Reading a nanobody's interface with a DUF2384 protein

The surface covered by the binder is mostly helical, with leucine, methionine and isoleucine lying among charged and polar side chains. It belongs to a DUF2384 domain-containing protein, and the binder is a nanobody. Every structure and binding effect described here is computed rather than measured.

Target sequence: MSWEDLDDPTPPDVRGTAQQREDLAKLCLRVFGTEEGKKLLQWLQDMYVNVPIAVPGTDSSHAYYAEGCRNVVRDIMARINQARNL

Starting nanobody: QVQLQESGGGLVQAGGSLRVSCAASGRYSGLTDRAWFRQAPGKEREFLAAMLTDGTAKYGDSVRGRFTISRDYAKNSVDLQLDGLRPEDTAVYYCAAYDFLKGPLREEDADYWGQGTQVTVSS

The two are predicted to dock like this:
């Protein structure tokens, strides 16, 4: 992925072609399938996924923020799973 | 490496509910896909449900609509809520886990198994 993709004169509703989604999924598999990548992914999971969403003494905006952070890591895992099926 | 512990089994009346849990521990245990199987006496193991690392849930046809799989991230557990239980649901319920990047979630491909928890449904 590069900044050139943002400057591409393609139609405005392109959020990623099937090929672009496939390329990103393969990249995620290649990076996170290494031993170093597994360690990093486990660290991300521990920091953002394996934590309580509703922390006692905090309001609901904290829960929404925490869920957003968790979803970033889940998206990475989803890309990896897509690549496993290619 | 990865250790699995099932809990929550027991005796329940027909029409009742139970929740079985599969807690995982060990290195990279949070990166495993988890699945629930069951085995009644004299029968082959039957796939019930799976929870992938990305939060995707999959269900076997025989239990669709009655069983609900969920993940407790803080406990690193994958739970199966068993509703509308019938005497034919009587079996040992097993948790299976698959190493990171393992292929299809077939019984023969599971890398780790729990010891099982007995569910008995009386009429």
């Amino acid at each position: 992925m590069s900044w050139e993709d943002l400057d591409d004169p393609t139609p405005p509703d392109v959020r990623g072609t099937a090929q672009q989604r496939e390329d990103l999924a393969k990249l995620c598999l290649r990076v996170f399938g290494t031993e170093e990548g597994k360690k990093l992914l486990q660290w991300l999971q521990d920091m953002y996924v394996n934590v309580p969403i509703a922390v006692p003494g905090t309001d609901s905006s904290h829960a929404y923020y925490a869920e957003g952070c968790r979803n970033v890591v889940r998206d990475i895992m989803a890309r990896i799973n897509q690549a496993r099926n290619l | 490496q990865v250790q699995l512990q099932e809990s929550g089994g027991g005796l329940v009346q027909a029409g009742g509910s139970l929740r079985v849990s599969c807690a995982a521990s060990g290195r990279y245990s949070g990166l495993t896909d988890r699945a629930w199987f069951r085995q009644a006496p004299g029968k082959e193991r039957e796939f019930l449900a799976a929870m992938l690392t990305d939060g995707t849930a999959k269900y076997g046809d025989s239990v669709r609509g009655r069983f609900t799989i969920s993940r407790d991230y803080a406990k690193n557990s994958v739970d199966l809520q068993l509703d509308g239980l019938r005497p034919e649901d009587t079996a040992v319920y097993y948790c299976a886990a698959y190493d990171f990047l393992k292929g299809p979630l077939r019984e023969e491909d599971a890398d780790y198994w729990g010891q099982g928890t007995q569910v008995t449904v009386s009429s």

Numbering runs sequentially along each chain rather than by an antibody scheme. Each step mutates the parent sequence, meaning the best design so far.

Q: The binder's Leu31, in CDR1, rests on target Leu41, while its Leu101, in CDR3, lies against target Leu29 and Arg84. What do L31I and L101E do together?

A: The modelled interface holds level, and the parent sequence stays. Ile31 touches target Lys38 and Leu41, while Glu101 meets Gly33 and forms a salt bridge with Lys38. The new charge pair may only compensate for the packing given up.

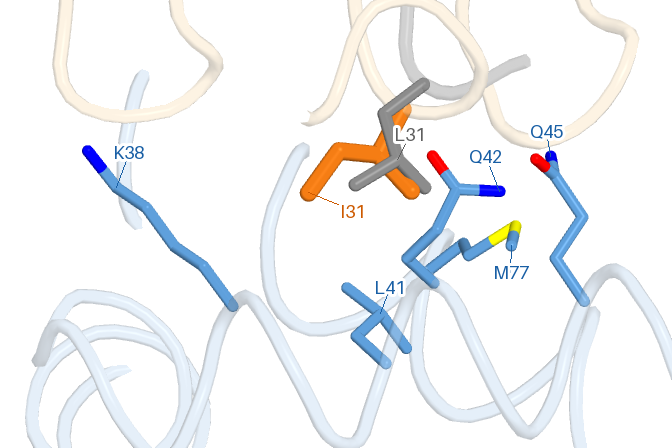
Close-up of L31I near target Lys38, Leu41 and Gln45, with the old side chain gray, the new one orange and target residues blue. Throughout, dashed lines are the polar contacts of just the one model drawn; a bond that most other predictions lack is treated as absent in the text.

Q: In CDR1, Asp33 makes a salt bridge with target Arg84. What happens with D33Y?

A: The modelled interface improves, and D33Y enters the parent sequence. Tyr33 hydrogen-bonds to target Asn81 and Arg84 and lies against Asn81 and Leu86. Binder Thr53 also gains contacts with target Met77 and Asn81. A ring with a polar tip probably suits this mixed patch better than a short acid does.

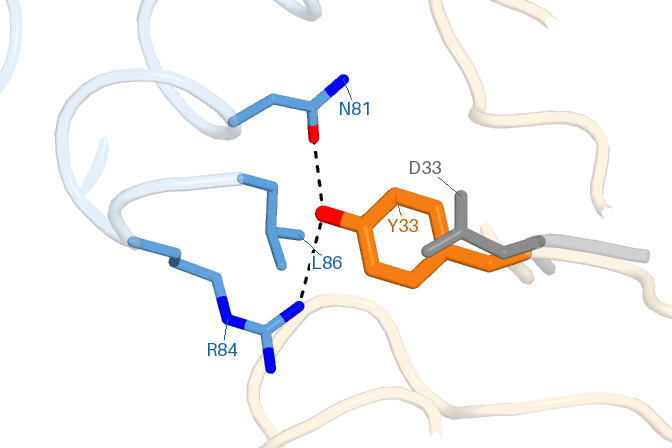
D33Y beside target Asn81, Arg84 and Leu86.

Q: Thr53, in CDR2, now touches target Met77 and hydrogen-bonds to Asn81. How does T53I fare?

A: There is no real change in the modelled interface, so threonine stays. Ile53 contacts target Met77 and Ile80 but has no hydroxyl for Asn81. Extra hydrophobic contact seems to offset the missing hydrogen bond.

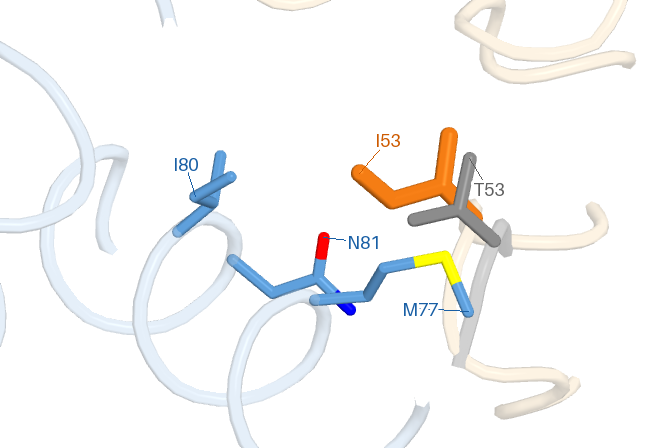
T53I with target Met77, Ile80 and Asn81.

Q: Gly103, in CDR3, hydrogen-bonds through its backbone to target Arg84. What follows from G103F?

A: The modelled interface deteriorates, and the mutation is dropped. Phe103 settles against target Arg84 and Leu86, but binder Tyr33 loses its bond to Arg84 and binder Phe100 leaves Leu41. The ring may be crowding its neighbours out of useful positions.

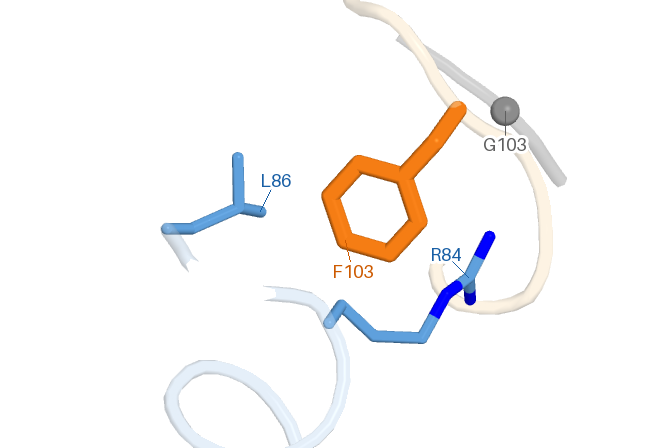
G103F next to target Arg84 and Leu86.

Q: In CDR1, Tyr28 hydrogen-bonds to target Glu35 and lies along Glu35, Lys38, Lys39 and Gln42. The backbone of binder Gly30 bonds to target Gln45. What about Y28L with G30Q?

A: The modelled interface deteriorates sharply, and the parent sequence stands. No reliable placement of the binder emerges. Losing the broad ring or glycine's conformational freedom could be responsible, but the pair cannot be separated.

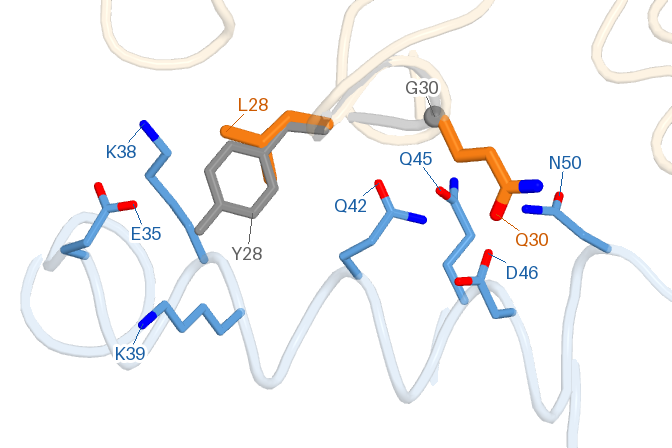
Y28L and G30Q overlaid on the parent's pose, near target Glu35, Lys38, Gln42 and Gln45.

Q: Binder Gly30 bonds to target Gln45, and binder Tyr33 engages Asn81, Arg84 and Leu86. Phe100, in CDR3, sits against target Lys38, Leu41 and Ile80, its backbone bonded to Arg84. What comes of G30L, Y33E and F100R?

A: All three are discarded, because the modelled interface deteriorates severely. The binder's position becomes uncertain. Arginine would bring positive charge to a largely hydrophobic patch beside target Lys38, though either other mutation might contribute.

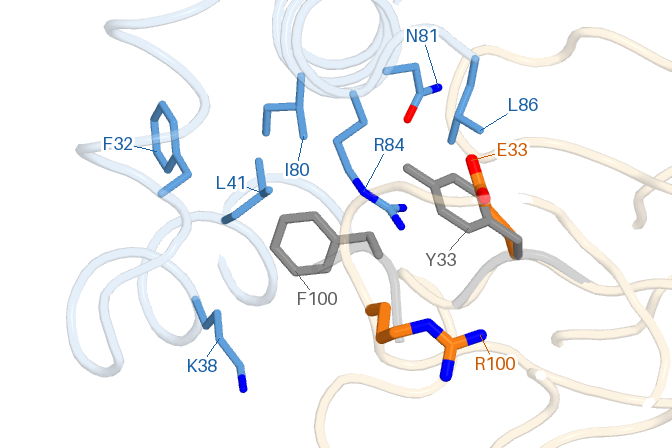
F100R and Y33E overlaid on the parent's pose, near target Lys38, Leu41, Ile80 and Arg84.

Q: Binder Tyr33 still bonds to target Asn81 and Arg84 and touches Leu86, which Lys58 of CDR2 only grazes. Where do Y33H and K58V lead?

A: The modelled interface improves greatly, and both join the parent sequence. His33 keeps only the Leu86 contact, and Val58 has no lasting partner. The backbone bond to target Arg84 passes from binder Phe100 to Leu101. These contacts do not explain so large a gain, and neither mutation can claim it alone.

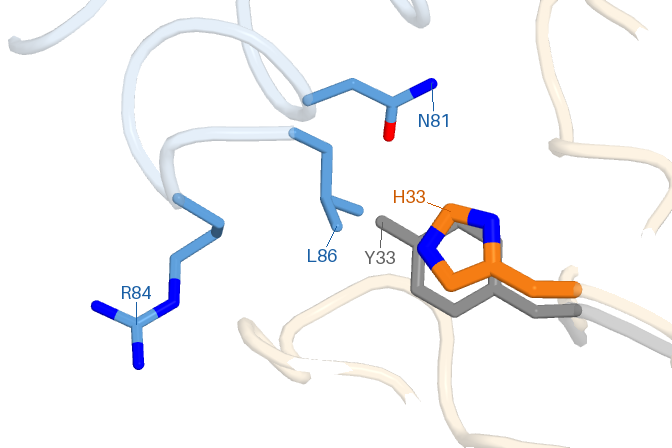
Y33H beside target Asn81, Arg84 and Leu86.

Q: Gly55, in CDR2, makes no consistent contact with the target. What is the effect of G55D?

A: The modelled interface is essentially unchanged, and glycine remains. Asp55 lies against target Arg74 and forms a salt bridge with it. Such a pair may repay little more than the cost of shedding water from both charges.

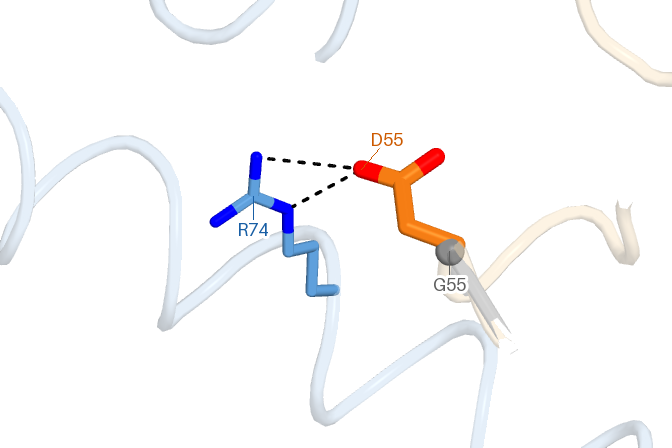
G55D with target Arg74.

Q: Binder Leu101 now touches target Gly33, with its backbone bonded to Arg84. What does L101H do?

A: This single mutation makes the modelled interface deteriorate badly, so leucine stays. No dependable binding arrangement is found. Glutamate was tolerated here alongside L31I, so polarity alone is an unlikely cause. A rigid ring may fit poorly against the target's backbone.

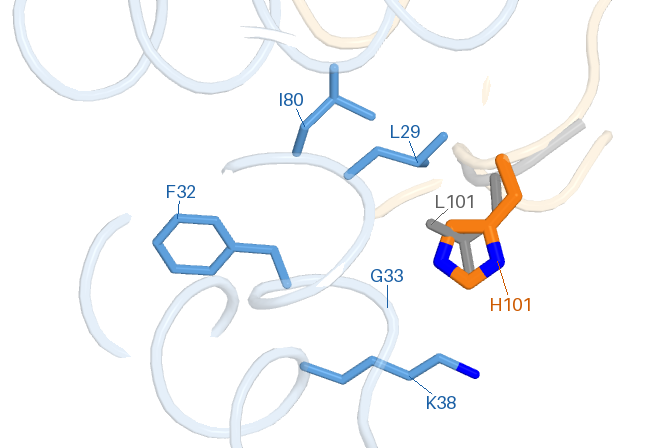
L101H among target Leu29, Phe32, Gly33 and Lys38.

Q: Binder Phe100 contacts target Lys38, Leu41 and Ile80, while binder Leu101 meets Gly33 and Arg84. How do F100Y and L101I fare as a pair?

A: The modelled interface deteriorates steeply, and the pair is set aside. The prediction cannot place the binder with confidence. The added hydroxyl or isoleucine's branch close to the backbone could disturb the loop, and this step cannot say which.

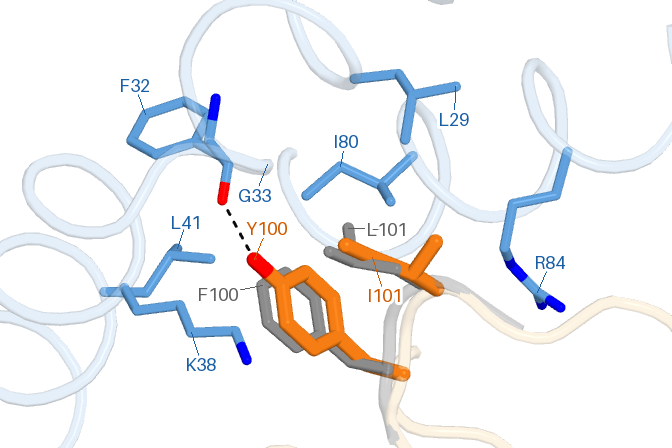
F100Y and L101I near target Gly33, Lys38, Leu41 and Ile80.

Q: In CDR1, Arg27 forms a salt bridge with target Glu35 but also sits near the positive Lys39. Binder Ser29 brushes target Gln42, and binder Gly30 bonds to Gln45. What results from R27G, S29K and G30S?

A: Here the modelled interface deteriorates drastically, and none is kept. No trustworthy complex emerges. This is the third unfavorable variant to replace Gly30, suggesting that the loop needs glycine, although that change never comes alone.

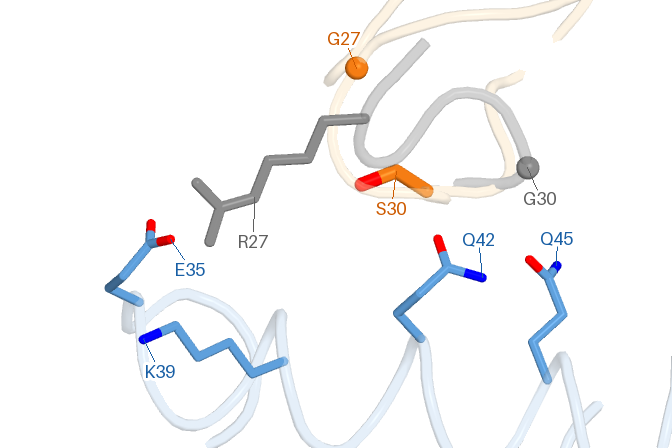
G30S and R27G overlaid on the parent's pose, near target Glu35, Lys39, Gln42 and Gln45.

Q: In CDR3, Phe100 rests on target Lys38, Leu41 and Ile80. Binder Lys102 skims target Arg84 and Leu86, and binder Pro104 skims Leu86. What happens with F100Y, K102S and P104D?

A: The modelled interface improves, and the parent sequence takes all three. Tyr100 keeps the old ring's contacts, adds target Met77 and hydrogen-bonds to the backbone of Phe32. Ser102 and Asp104 remain marginal. The new bond may help, as may reducing positive charge near target Arg84, but the credit cannot be divided. Since tyrosine is accommodated here, L101I becomes the likelier culprit in the earlier pair.

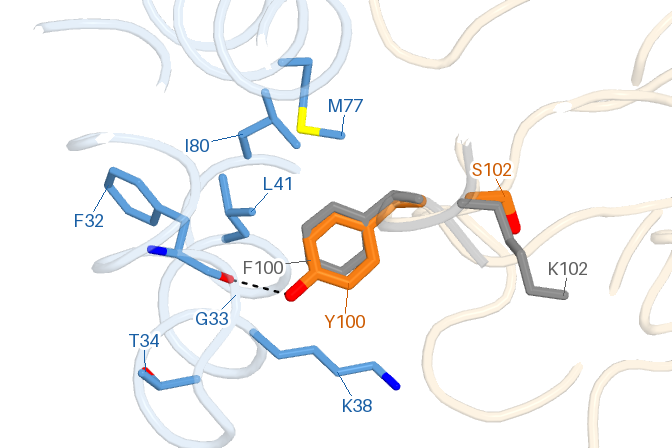
F100Y and K102S, with target Phe32, Lys38, Leu41, Met77 and Ile80.

Q: Binder Tyr28 has now lost its bond to target Glu35 but still lies against Lys38 and Gln42. What does Y28K bring?

A: A large deterioration of the modelled interface follows, and tyrosine is retained. Lys28 hardly reaches target Gln42, and the binder shifts position. Binder Asp54 loses its bond to target Asn81, and framework Tyr73 leaves target Arg74. The ring probably helps seat the whole nanobody, and lysine may also be repelled by target Lys38.

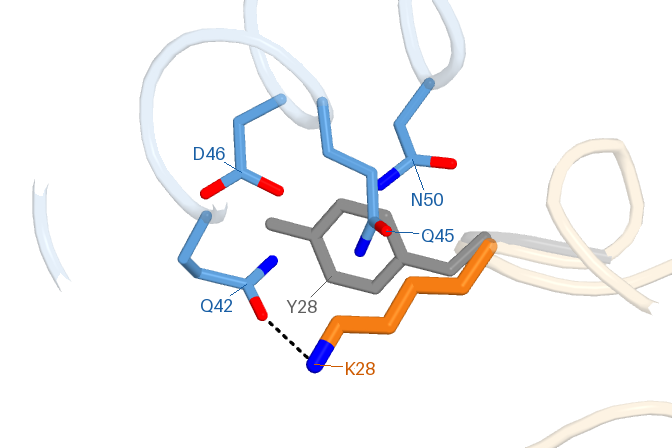
Y28K near target Gln42, Gln45 and Asp46, with the parent overlaid on the variant's pose.

Q: Binder Tyr100 spans target Lys38, Leu41, Met77 and Ile80 and bonds to Phe32. What is the result of Y100S?

A: The modelled interface deteriorates heavily, so the parent sequence is unchanged. The binder has no convincing placement. Serine keeps a hydroxyl but is presumably too short to reach the target's backbone or cover the hydrophobic patch.

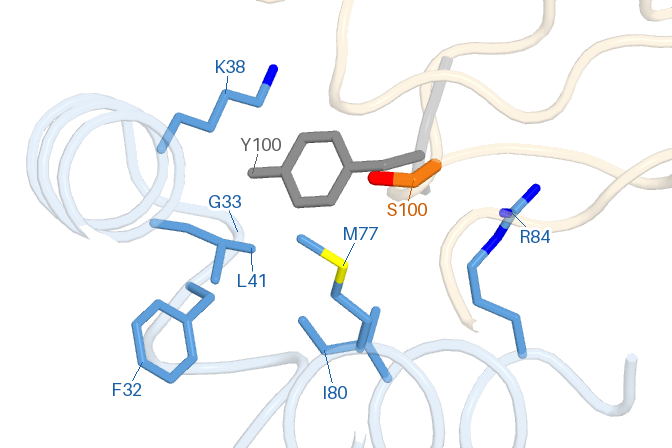
Y100S among target Phe32, Lys38, Leu41, Met77 and Ile80.

Q: Binder Leu31 touches target Leu41, Gln42 and Gln45. In CDR2, Leu52 grazes target Asn81 and Leu86, while Asp54 contacts Met77 and Ala78 and hydrogen-bonds to Asn81. What about L31R, L52V and D54L?

A: With these the modelled interface deteriorates sharply, and they are left behind. The docking is too uncertain to read. Placing a charge against target Leu41 and removing a partner for Asn81 are both plausible causes.

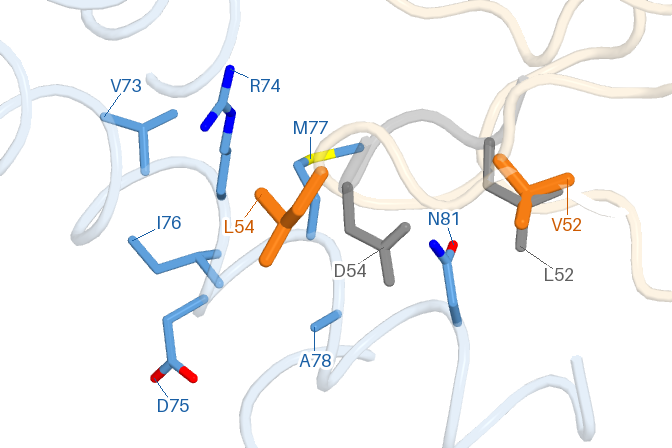
D54L and L52V overlaid on the parent's pose, near target Met77, Ala78 and Asn81.

Q: Binder Tyr28 lies on target Lys38 and Gln42, and binder Leu101 meets Gly33 and Arg84. How do Y28F and L101F turn out?

A: The modelled interface deteriorates severely, and neither is adopted. No credible arrangement appears. A ring at binder position 101 echoes L101H and may again fit poorly, though the loss of Tyr28's hydroxyl cannot be excluded.

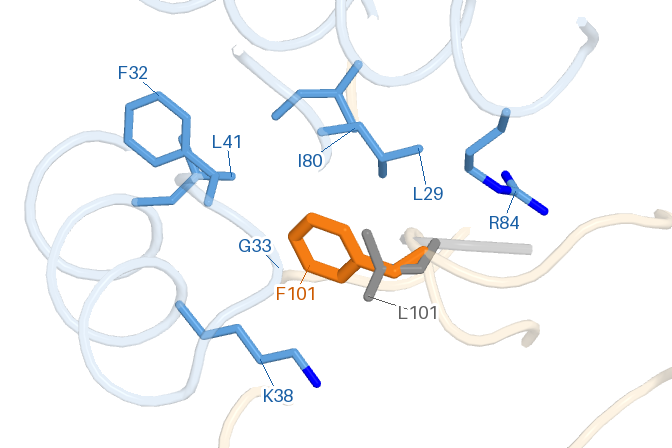
L101F near target Leu29, Phe32, Gly33 and Lys38.

The best design carries D33H, K58V, F100Y, K102S and P104D. Its modelled interface is confidently predicted and greatly improved over the start.

Final sequence: QVQLQESGGGLVQAGGSLRVSCAASGRYSGLTHRAWFRQAPGKEREFLAAMLTDGTAVYGDSVRGRFTISRDYAKNSVDLQLDGLRPEDTAVYYCAAYDYLSGDLREEDADYWGQGTQVTVSS

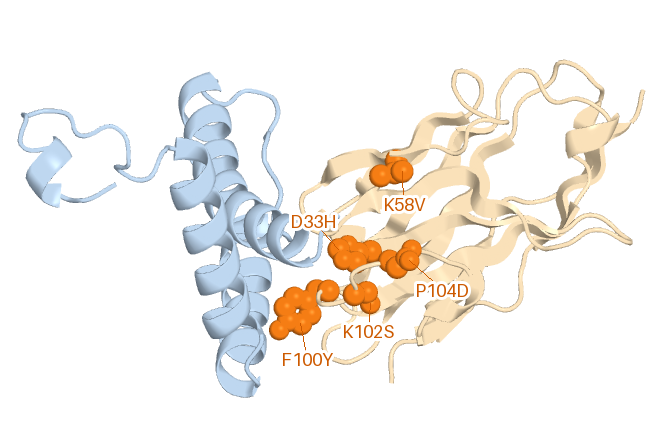
The final complex, with the target pale blue, the binder pale orange and side chains that differ from the start as orange spheres.

What does this target want from a binder? The predictions favor an aromatic ring at binder position 100, covering target Lys38, Leu41, Met77 and Ile80, with tyrosine also reaching the backbone of Phe32. They favor leucine beside it at 101 and tyrosine at 28, against target Lys38 and Gln42. At binder position 33, a polar ring near target Leu86 does better than aspartate, and the best design pairs histidine there with Val58.

With less direct evidence, they support keeping binder Gly30 for target Gln45, a hydrophobic residue at 31 for Leu41, and Asp54 for Asn81. Binder Thr53 and Tyr73 complete the interface along the target helix bearing Arg74 and Met77. The predictions argue against a small residue at 100, lysine at 28, bulk at 103, and rings or probably isoleucine at 101. Adding a salt bridge is not enough in itself to raise predicted binding.